# A nanobody against DNA polymerase III subunit chi

Let's begin with a phenylalanine. It sits in a loop of our target, the chi subunit of DNA polymerase III from Gammaproteobacteria, and several side chains of our starting nanobody gather around it. Every structure and every effect on binding that follows is computed by a prediction model, with nothing measured at the bench.

Here is the target: MTQIDFYTLADEQEAARLDFACRLIETIWRKGHQLYVFVDDDVAVAHLDELLWAFRADSFVPHARLDSQVQAPIHVGCDEAGGTHHDVLVNLAAQIPACFSRFERVTEIITADEQVLQNKREAWRFYRQRGYPLKHHDMRR

And here is the starting binder: QVQLQESGGGLVQAGGSLRLSCAVSGISASLAFMYWYRQAPGKQRELVAIITPEGRIKYADSAKGRFTISRDNTKNTVYLQMDNLKPEDTAVYYCNANYDGEKYWGQGTQVTVSS

This is the structural model for those sequences.
């Protein structure tokens, strides 16, 4: 059954959320997992693609846009059907993608931004009501 | 099977140049994420450069402006042109491919830069 992980950050800025996401994606990939990173739209796909490229000067995570059809352990997309990866979904979108239950783990990232906070409270209720195992990682230390 | 074979290493004086080659067999280099790594004695293996299937290129800070990665699809070979070499570039250089969820490594080629 899909395991849901929520990470709560102290920052309210989307830039901090995306930086945390890039570092988490790298960590998950280094453990040998394949990932789908789901974002809201094509503009967000392009933005995250560039962030993954640039966030570390001396490290390159192998990633590609889902719609490029490039074989990569990390795909970035806004397609709710997903691709072929089944290990980890990193959800950076407002919606929960239809493919979420095909993954072994789903990651949700929460900031102090009011819109994100409200949206992810709704996501928490969605998973809880359906009986998915939930874990909360409080990063506000 | 997938094989990566590095060549072109050797001894060179500081300020000199070398061109490393990575001959790829068993896959098309144009479909893989192709990396150059290096490892100096007693140090961790570090990334030097990457070329992606789409031809996008990134360099580590230590390589920028001095090293050039390229790919020749007709020879299925990836190159690392190293210019203005410094003693701190002395290391074993490894070619690496990431393809279809697997990582493949070459045997490495020694580069020694004398001062």
């Amino acid at each position: 059954m899909t395991q849901i992980d929520f990470y709560t950050l102290a920052d309210e800025q989307e830039a901090a959320r995306l930086d945390f996401a890039c570092r988490l994606i790298e960590t998950i990939w280094r453990k040998g997992h394949q990932l789908y990173v789901f974002v809201d739209d094509d503009v967000a796909v392009a933005h995250l693609d560039e962030l993954l490229w640039a966030f570390r000067a001396d490290s390159f995570v192998p990633h590609a846009r889902l719609d490029s059809q490039v074989q990569a352990p990390i795909h970035v997309g806004c397609d709710e059907a997903g691709g072929t990866h089944h290990d980890v979904l990193v959800n950076l979108a407002a919606q929960i993608p239809a493919c979420f239950s095909r993954f072994e783990r789903v990651t949700e990232i929460i900031t102090a931004d009011e819109q994100v906070l409200q949206n992810k409270r709704e996501a928490w209720r969605f998973y809880r009501q359906r009986g998915y195992p939930l874990k909360h990682h409080d990063m506000r230390r | 099977q997938v094989q990566l074979q590095e060549s072109g290493g050797g001894l060179v004086q500081a300020g000199g140049s070398l061109r490393l080659s990575c001959a790829v067999s068993g896959i098309s280099a144009s479909l893989a994420f192709m990396y150059w790594y290096r490892q100096a004695p007693g140090k961790q293996r570090e990334l030097v450069a990457i070329i992606t299937p789409e031809g996008r290129i990134k360099y580590a800070d230590s390589a920028k402006g001095r090293f050039t990665i390229s790919r020749d699809n007709t020879k299925n070979t990836v190159y690392l042109q190293m210019d203005n070499l410094k003693p701190e570039d002395t290391a074993v250089y490894y070619c690496n491919a990431n393809y279809d969820g697997e990582k493949y490594w070459g045997q490495g080629t020694q580069v020694t830069v004398s001062s």

We number each chain sequentially, without an antibody scheme. Our phenylalanine is target F60, surrounded by binder Y35, L47, I50 and K58. Nearby, binder R56 lies against target W53 and forms salt bridges with the helical residues D49 and E50. Binder F33 covers target P62, H63, V70 and A72. All mutations are in the binder, and each trial is built on, and compared with, the best design so far.

## 1. I57->P and N98->G

We start with I57->P in CDR2 and N98->G in CDR3, and the design ranks far worse. Originally, I57 only grazes target W53, and N98 brushes target W29, P62 and P73. The variant has no reliable pose. Since proline restricts a backbone and glycine loosens it, altered loop shape may be responsible. We keep the starting design.

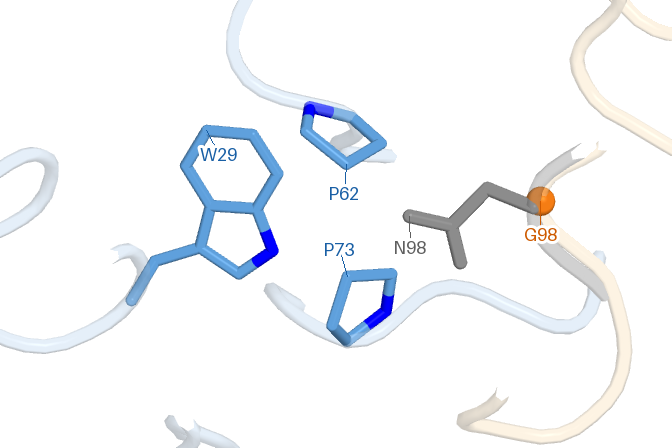
N98->G is overlaid on the earlier pose, with the old residue gray, the new one orange, and target W29, P62 and P73 blue. The close-ups each come from a single predicted structure, whose polar contacts are dashed; some don't hold up in repeat predictions, and the text doesn't count them.

## 2. Y35->K, I50->F and R56->Y

Combining Y35->K in CDR1 with I50->F and R56->Y in CDR2 is predicted to destabilize the complex greatly. Beforehand, Y35 hydrogen-bonds to the backbone of target F60, I50 rests against that residue, and R56 pairs with the acidic helix. Afterwards, the binder cannot be placed with confidence. Added charge, extra bulk or lost salt bridges could each contribute, and we keep none of these mutations.

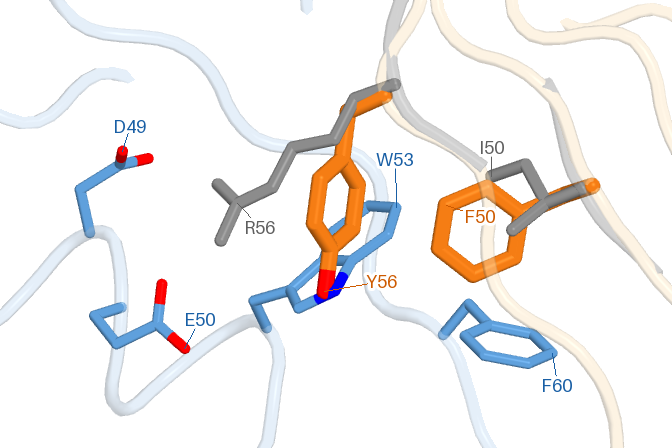
R56->Y and I50->F are overlaid on the earlier pose beside target D49, E50, W53 and F60.

## 3. N98->Q

On its own, N98->Q ranks better. Glutamine offers the same amide on a longer arm, still brushing target W29 and P62 but no longer P73. Elsewhere, framework L47 loses contact with target S59. These contacts do not explain the gain, but Q98 carries forward.

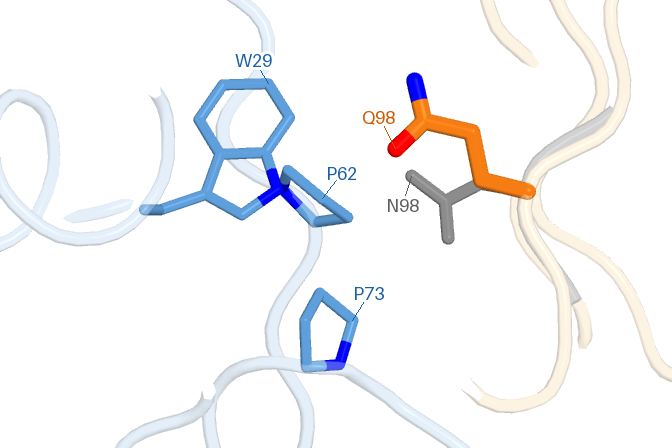
N98->Q appears with target W29, P62 and P73.

## 4. Y59->V and K103->M

With Y59->V in CDR2 and K103->M in CDR3, the ranking is about the same. Valine gives up tyrosine's faint contact with target A57 and F60. Methionine reaches target W29, where lysine had no lasting partner, and binder Q98 settles against target P62. Gains and losses may cancel, and neither mutation stays.

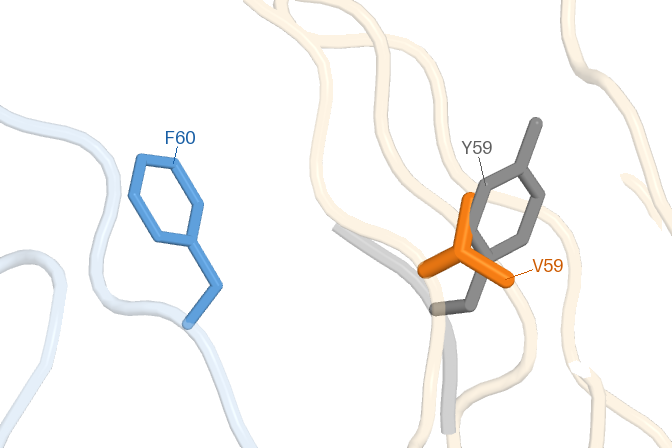
Y59->V appears beside target F60.

## 5. Y99->L, G101->M and K103->Q

Together, the CDR3 mutations Y99->L, G101->M and K103->Q are expected to enhance affinity. Look at position 101. Glycine merely skims target Q34 and Q71, whereas methionine nestles among W29, G32, H33, Q34 and P73. A flexible, nonpolar chain suits the tryptophan and proline rings there.

L99 grazes target Q71 as tyrosine did, and Q103 now brushes target W29. Binder L47 also gains target D58 and S59, and Q98 closes on target P62. Methionine is a plausible contributor, though this trial cannot isolate it. All three mutations carry forward.

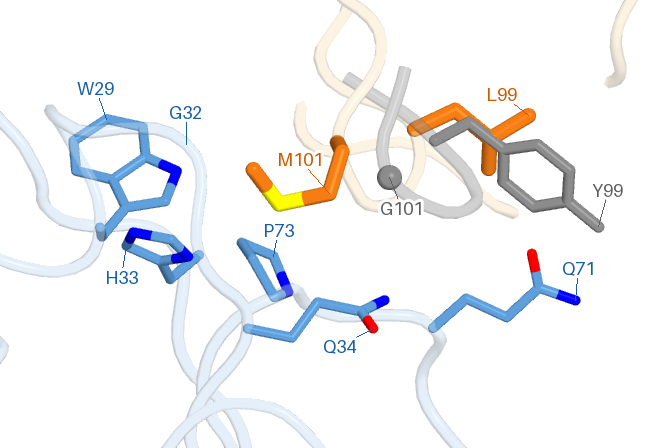
G101->M and Y99->L appear with target W29, G32, H33, Q34, Q71 and P73.

## 6. D100->Y

Next door in CDR3, D100->Y is inferior by the score. Aspartate hydrogen-bonds to Q34 on a target strand, while tyrosine leans on target Q71 instead. Binder M101 also slips away from target G32 and H33. The small polar residue may help seat its neighbor, and we retain D100.

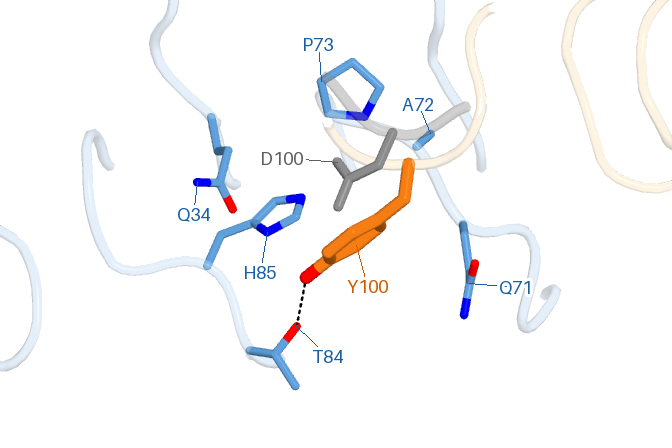
D100->Y appears among target Q34, Q71, P73 and H85.

## 7. E54->G and R56->F

In CDR2, E54->G with R56->F ranks far worse. We remove the glutamate lying against target V70 and the arginine pairing with target D49 and E50, and no trustworthy pose emerges. Phenylalanine cannot form salt bridges, and glycine may also loosen the loop. Both are discarded.

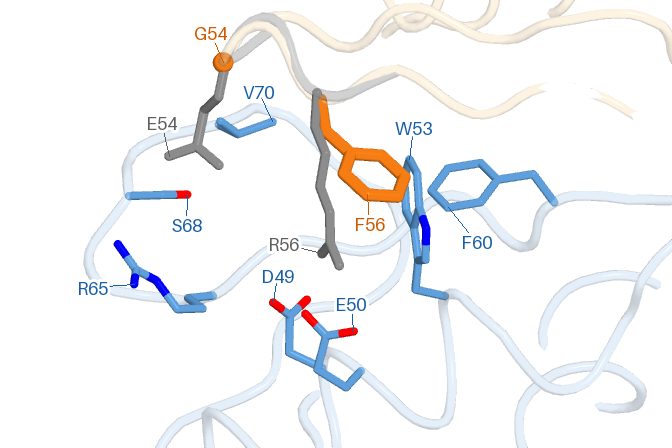
R56->F and E54->G are overlaid on the earlier pose near target D49, E50, W53 and V70.

## 8. E102->Q

The mutation E102->Q leaves predicted affinity essentially unchanged. Neither side chain at this CDR3 position holds a lasting contact with the target, which probably explains why removing the charge matters so little. E102 stays.

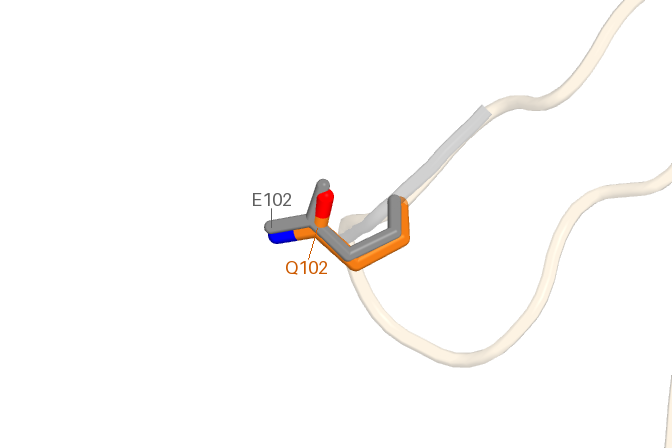
E102->Q appears with no target residue close enough to draw.

## 9. T52->A and Y59->F

The CDR2 pair T52->A and Y59->F is predicted to stabilize the complex. Threonine contacts target W53 and F60, while alanine keeps only W53. Position 59 has no steady partner before or after, and binder E54 lets go of target V70. Each mutation removes a hydroxyl, but the contacts offer no clear reason for the gain. Both join the best design so far.

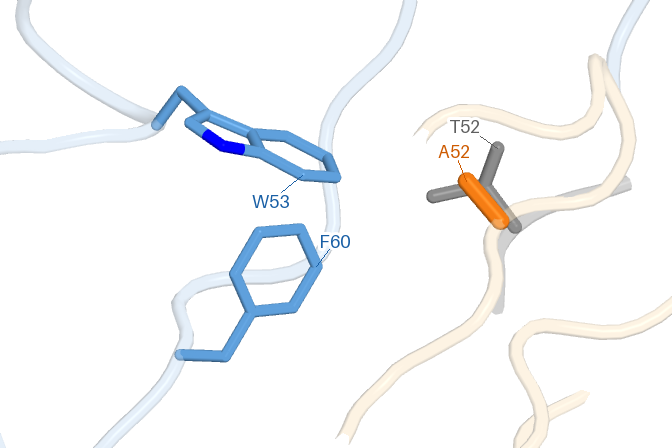
T52->A appears beside target W53 and F60.

## 10. E102->Q

On this updated background, E102->Q again ranks about the same. Neither the acid nor the amide engages the target consistently, so the position seems tolerant of this swap. We keep glutamate.

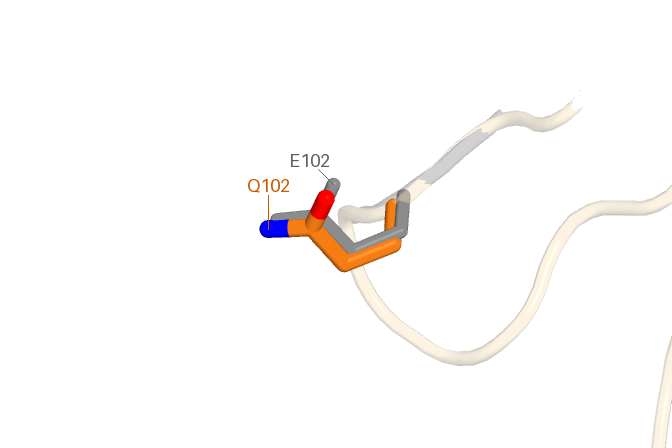
E102->Q is shown with no target residue in drawing range.

## 11. R56->I, D100->K and Q103->E

Making R56->I, D100->K and Q103->E is expected to reduce affinity sharply. Q103 has no regular partner, but R56 supplies the salt bridges to the helix, and D100 bonds to target Q34 while resting against Q71. The variant gives no dependable pose. Disturbing polar contacts in both CDR2 and CDR3 is a likely cause, and we drop the set.

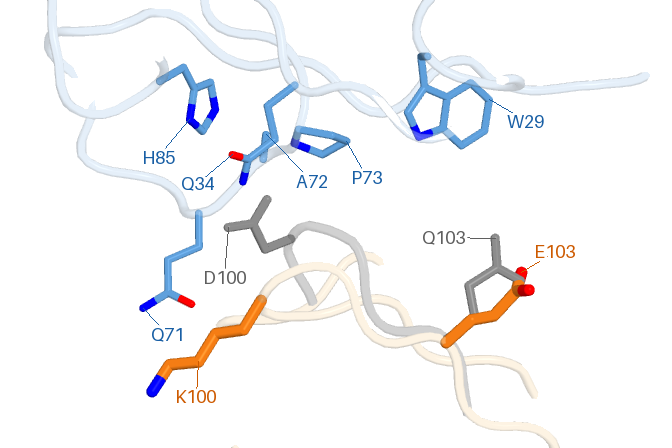
D100->K and Q103->E are overlaid on the earlier pose near target W29, Q34, Q71 and H85.

## 12. E54->I and D100->E

The combination of E54->I and D100->E is far inferior by the score. Isoleucine adds only a glancing touch on target V70. Glutamate at 100 keeps target Q71 but loses the hydrogen bond to Q34, while binder L99 and M101 lose their packing against target Q71 and W29, respectively. Notice that the charge at 100 is preserved, so length may matter, although I54 could share the blame. Neither is kept.

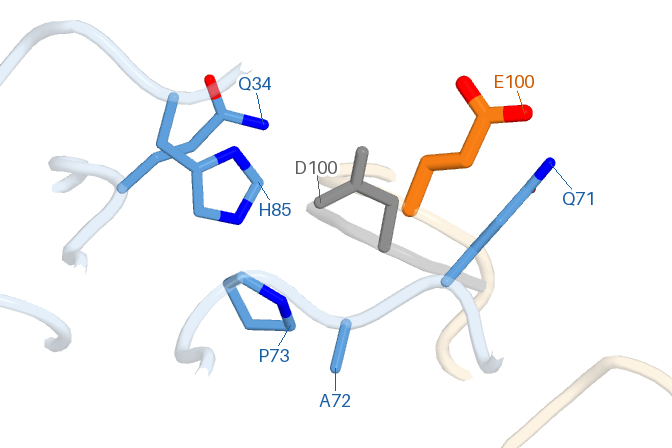
D100->E appears among target Q34, Q71, A72, P73 and H85.

## 13. F33->I, Y35->F and D100->S

With F33->I and Y35->F in CDR1, plus D100->S, the design ranks far worse. Going in, F33 spans target F60, P62, V70 and A72, Y35 meets target F60, and D100 bonds to target Q34. The new pose is too uncertain to read. Losing a broad ring, a hydroxyl or a carboxylate could each matter, and we restore all three.

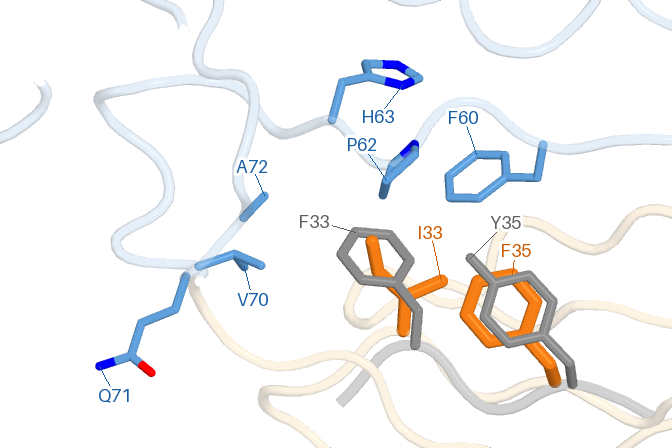
F33->I and Y35->F appear with target F60, P62, V70 and A72.

## 14. R56->M and L99->N

Pairing R56->M with L99->N is predicted to destabilize the complex. Methionine still lies against target W53 but cannot pair with D49 and E50. Asparagine trades leucine's packing on target Q71 for light touches around Q71, A72 and P73.

Contacts shift elsewhere too: binder F33 exchanges target F60 for W53 and H63, Y35 regains its backbone bond, and L47 leaves target D58 and S59. The result suggests that arginine's charge matters, though N99 clouds the comparison. We keep R56 and L99.

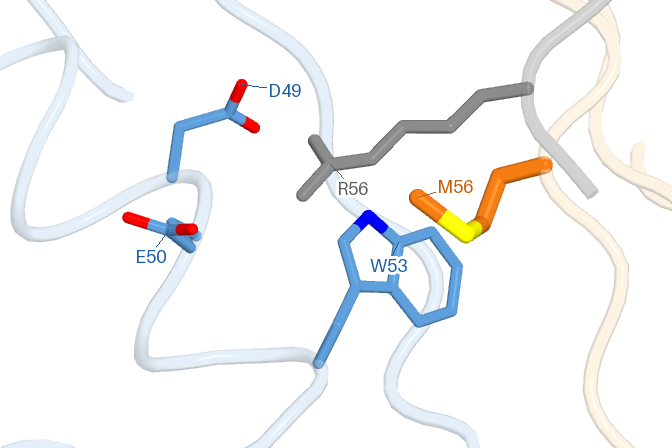
R56->M appears beside target D49, E50 and W53.

## 15. A52->T, Q98->Y and M101->N

Taken together, A52->T, Q98->Y and M101->N are expected to reduce affinity greatly. Threonine retains target W53, and tyrosine extends from target P62 to W29 and P73. But asparagine holds only Q34 of methionine's broad target patch. Hydrogen bonds also vanish between binder D100 and target Q34, and between binder K58 and the backbone of target S59. New packing, including some on target F60 and V70, apparently cannot compensate. Nothing carries forward.

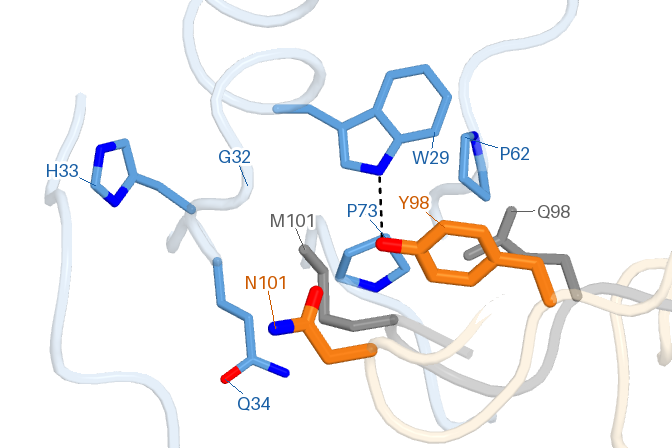
M101->N and Q98->Y appear with target W29, G32, H33, Q34, P62 and P73.

## 16. I50->W, R56->Y and M101->N

The set I50->W, R56->Y and M101->N is far inferior by the score. It puts a bulky ring where isoleucine meets target F60, removes the charge facing the acidic helix, and shortens the chain reaching target W29 and P73. With no credible pose, these remain possible explanations, and we set the variant aside.

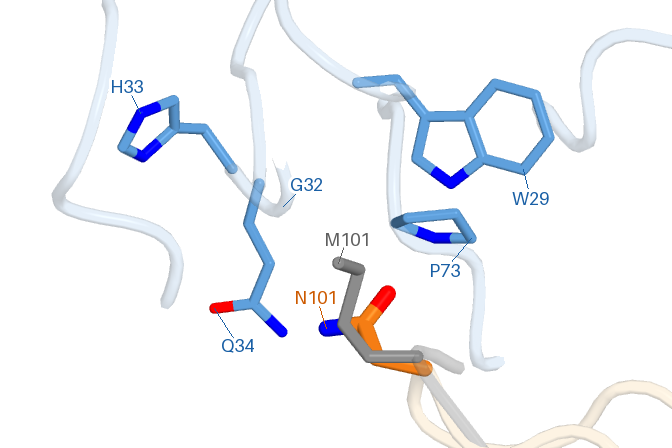
M101->N is overlaid on the earlier pose near target W29, G32, H33, Q34 and P73.

## 17. I57->T, Q98->F and D100->N

Introducing I57->T, Q98->F and D100->N gives a design that ranks far worse. Position 57 still skims target W53, and phenylalanine adds target P73 to the P62 contact. Asparagine, however, loses the bond to target Q34 and only grazes Q71. Binder L99 loses target Q71, and M101 loses target W29 and G32. Either the new ring or the missing carboxylate may unsettle CDR3. We keep none of them.

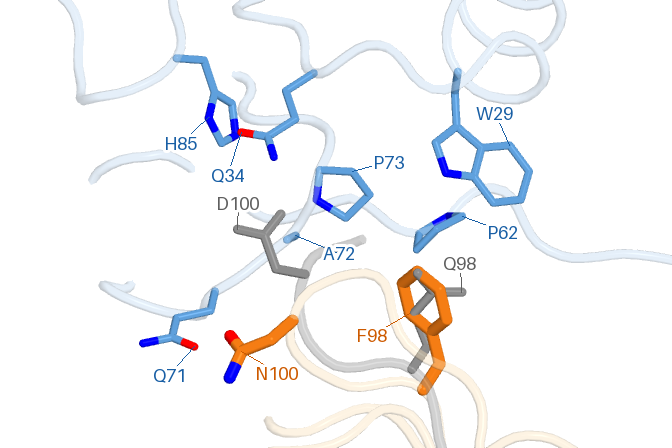
D100->N and Q98->F appear among target W29, Q34, P62, Q71 and P73.

## What this target wants

The overall best comes from trial 9 and carries T52->A, Y59->F, N98->Q, Y99->L, G101->M and K103->Q. It ranks far better than the start, with a confidently predicted interface.

Here is its sequence: QVQLQESGGGLVQAGGSLRLSCAVSGISASLAFMYWYRQAPGKQRELVAIIAPEGRIKFADSAKGRFTISRDNTKNTVYLQMDNLKPEDTAVYYCNAQLDMEQYWGQGTQVTVSS

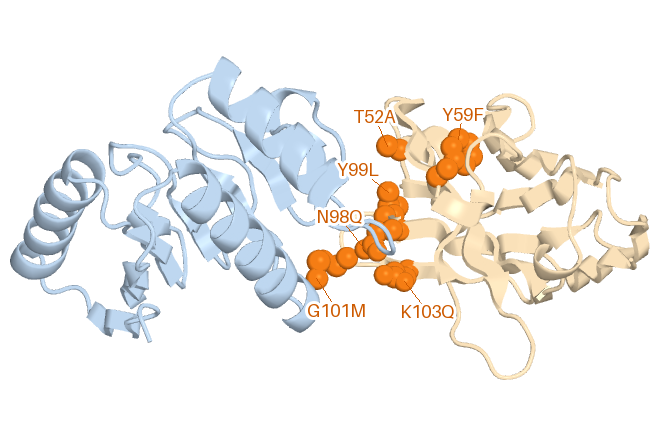
The whole complex shows the target in pale blue and the binder in pale orange, with side chains changed from the start as orange spheres.

So what do the predictions favor? Around target F60, they favor aromatic and aliphatic packing from binder F33, Y35 and I50, with L47 alongside and K58 bonding to the target backbone. Facing target D49 and E50, they favor a long, positive arginine at binder position 56, which also covers target W53 together with the small A52.

In CDR3, they favor glutamine at 98 against target P62, leucine at 99 against target Q71, a short aspartate at 100 bonding to target Q34, and a flexible, nonpolar methionine at 101 on the patch around target W29 and P73.

They argue against replacing R56 or D100, even with a close relative of aspartate. Designs with aromatic rings at 50 or 98, or asparagine at 101, also fare poorly. Most of this evidence comes from combined mutations, so the firmest predicted preferences are the isolated ones: glutamine over asparagine at 98, and aspartate over tyrosine at 100.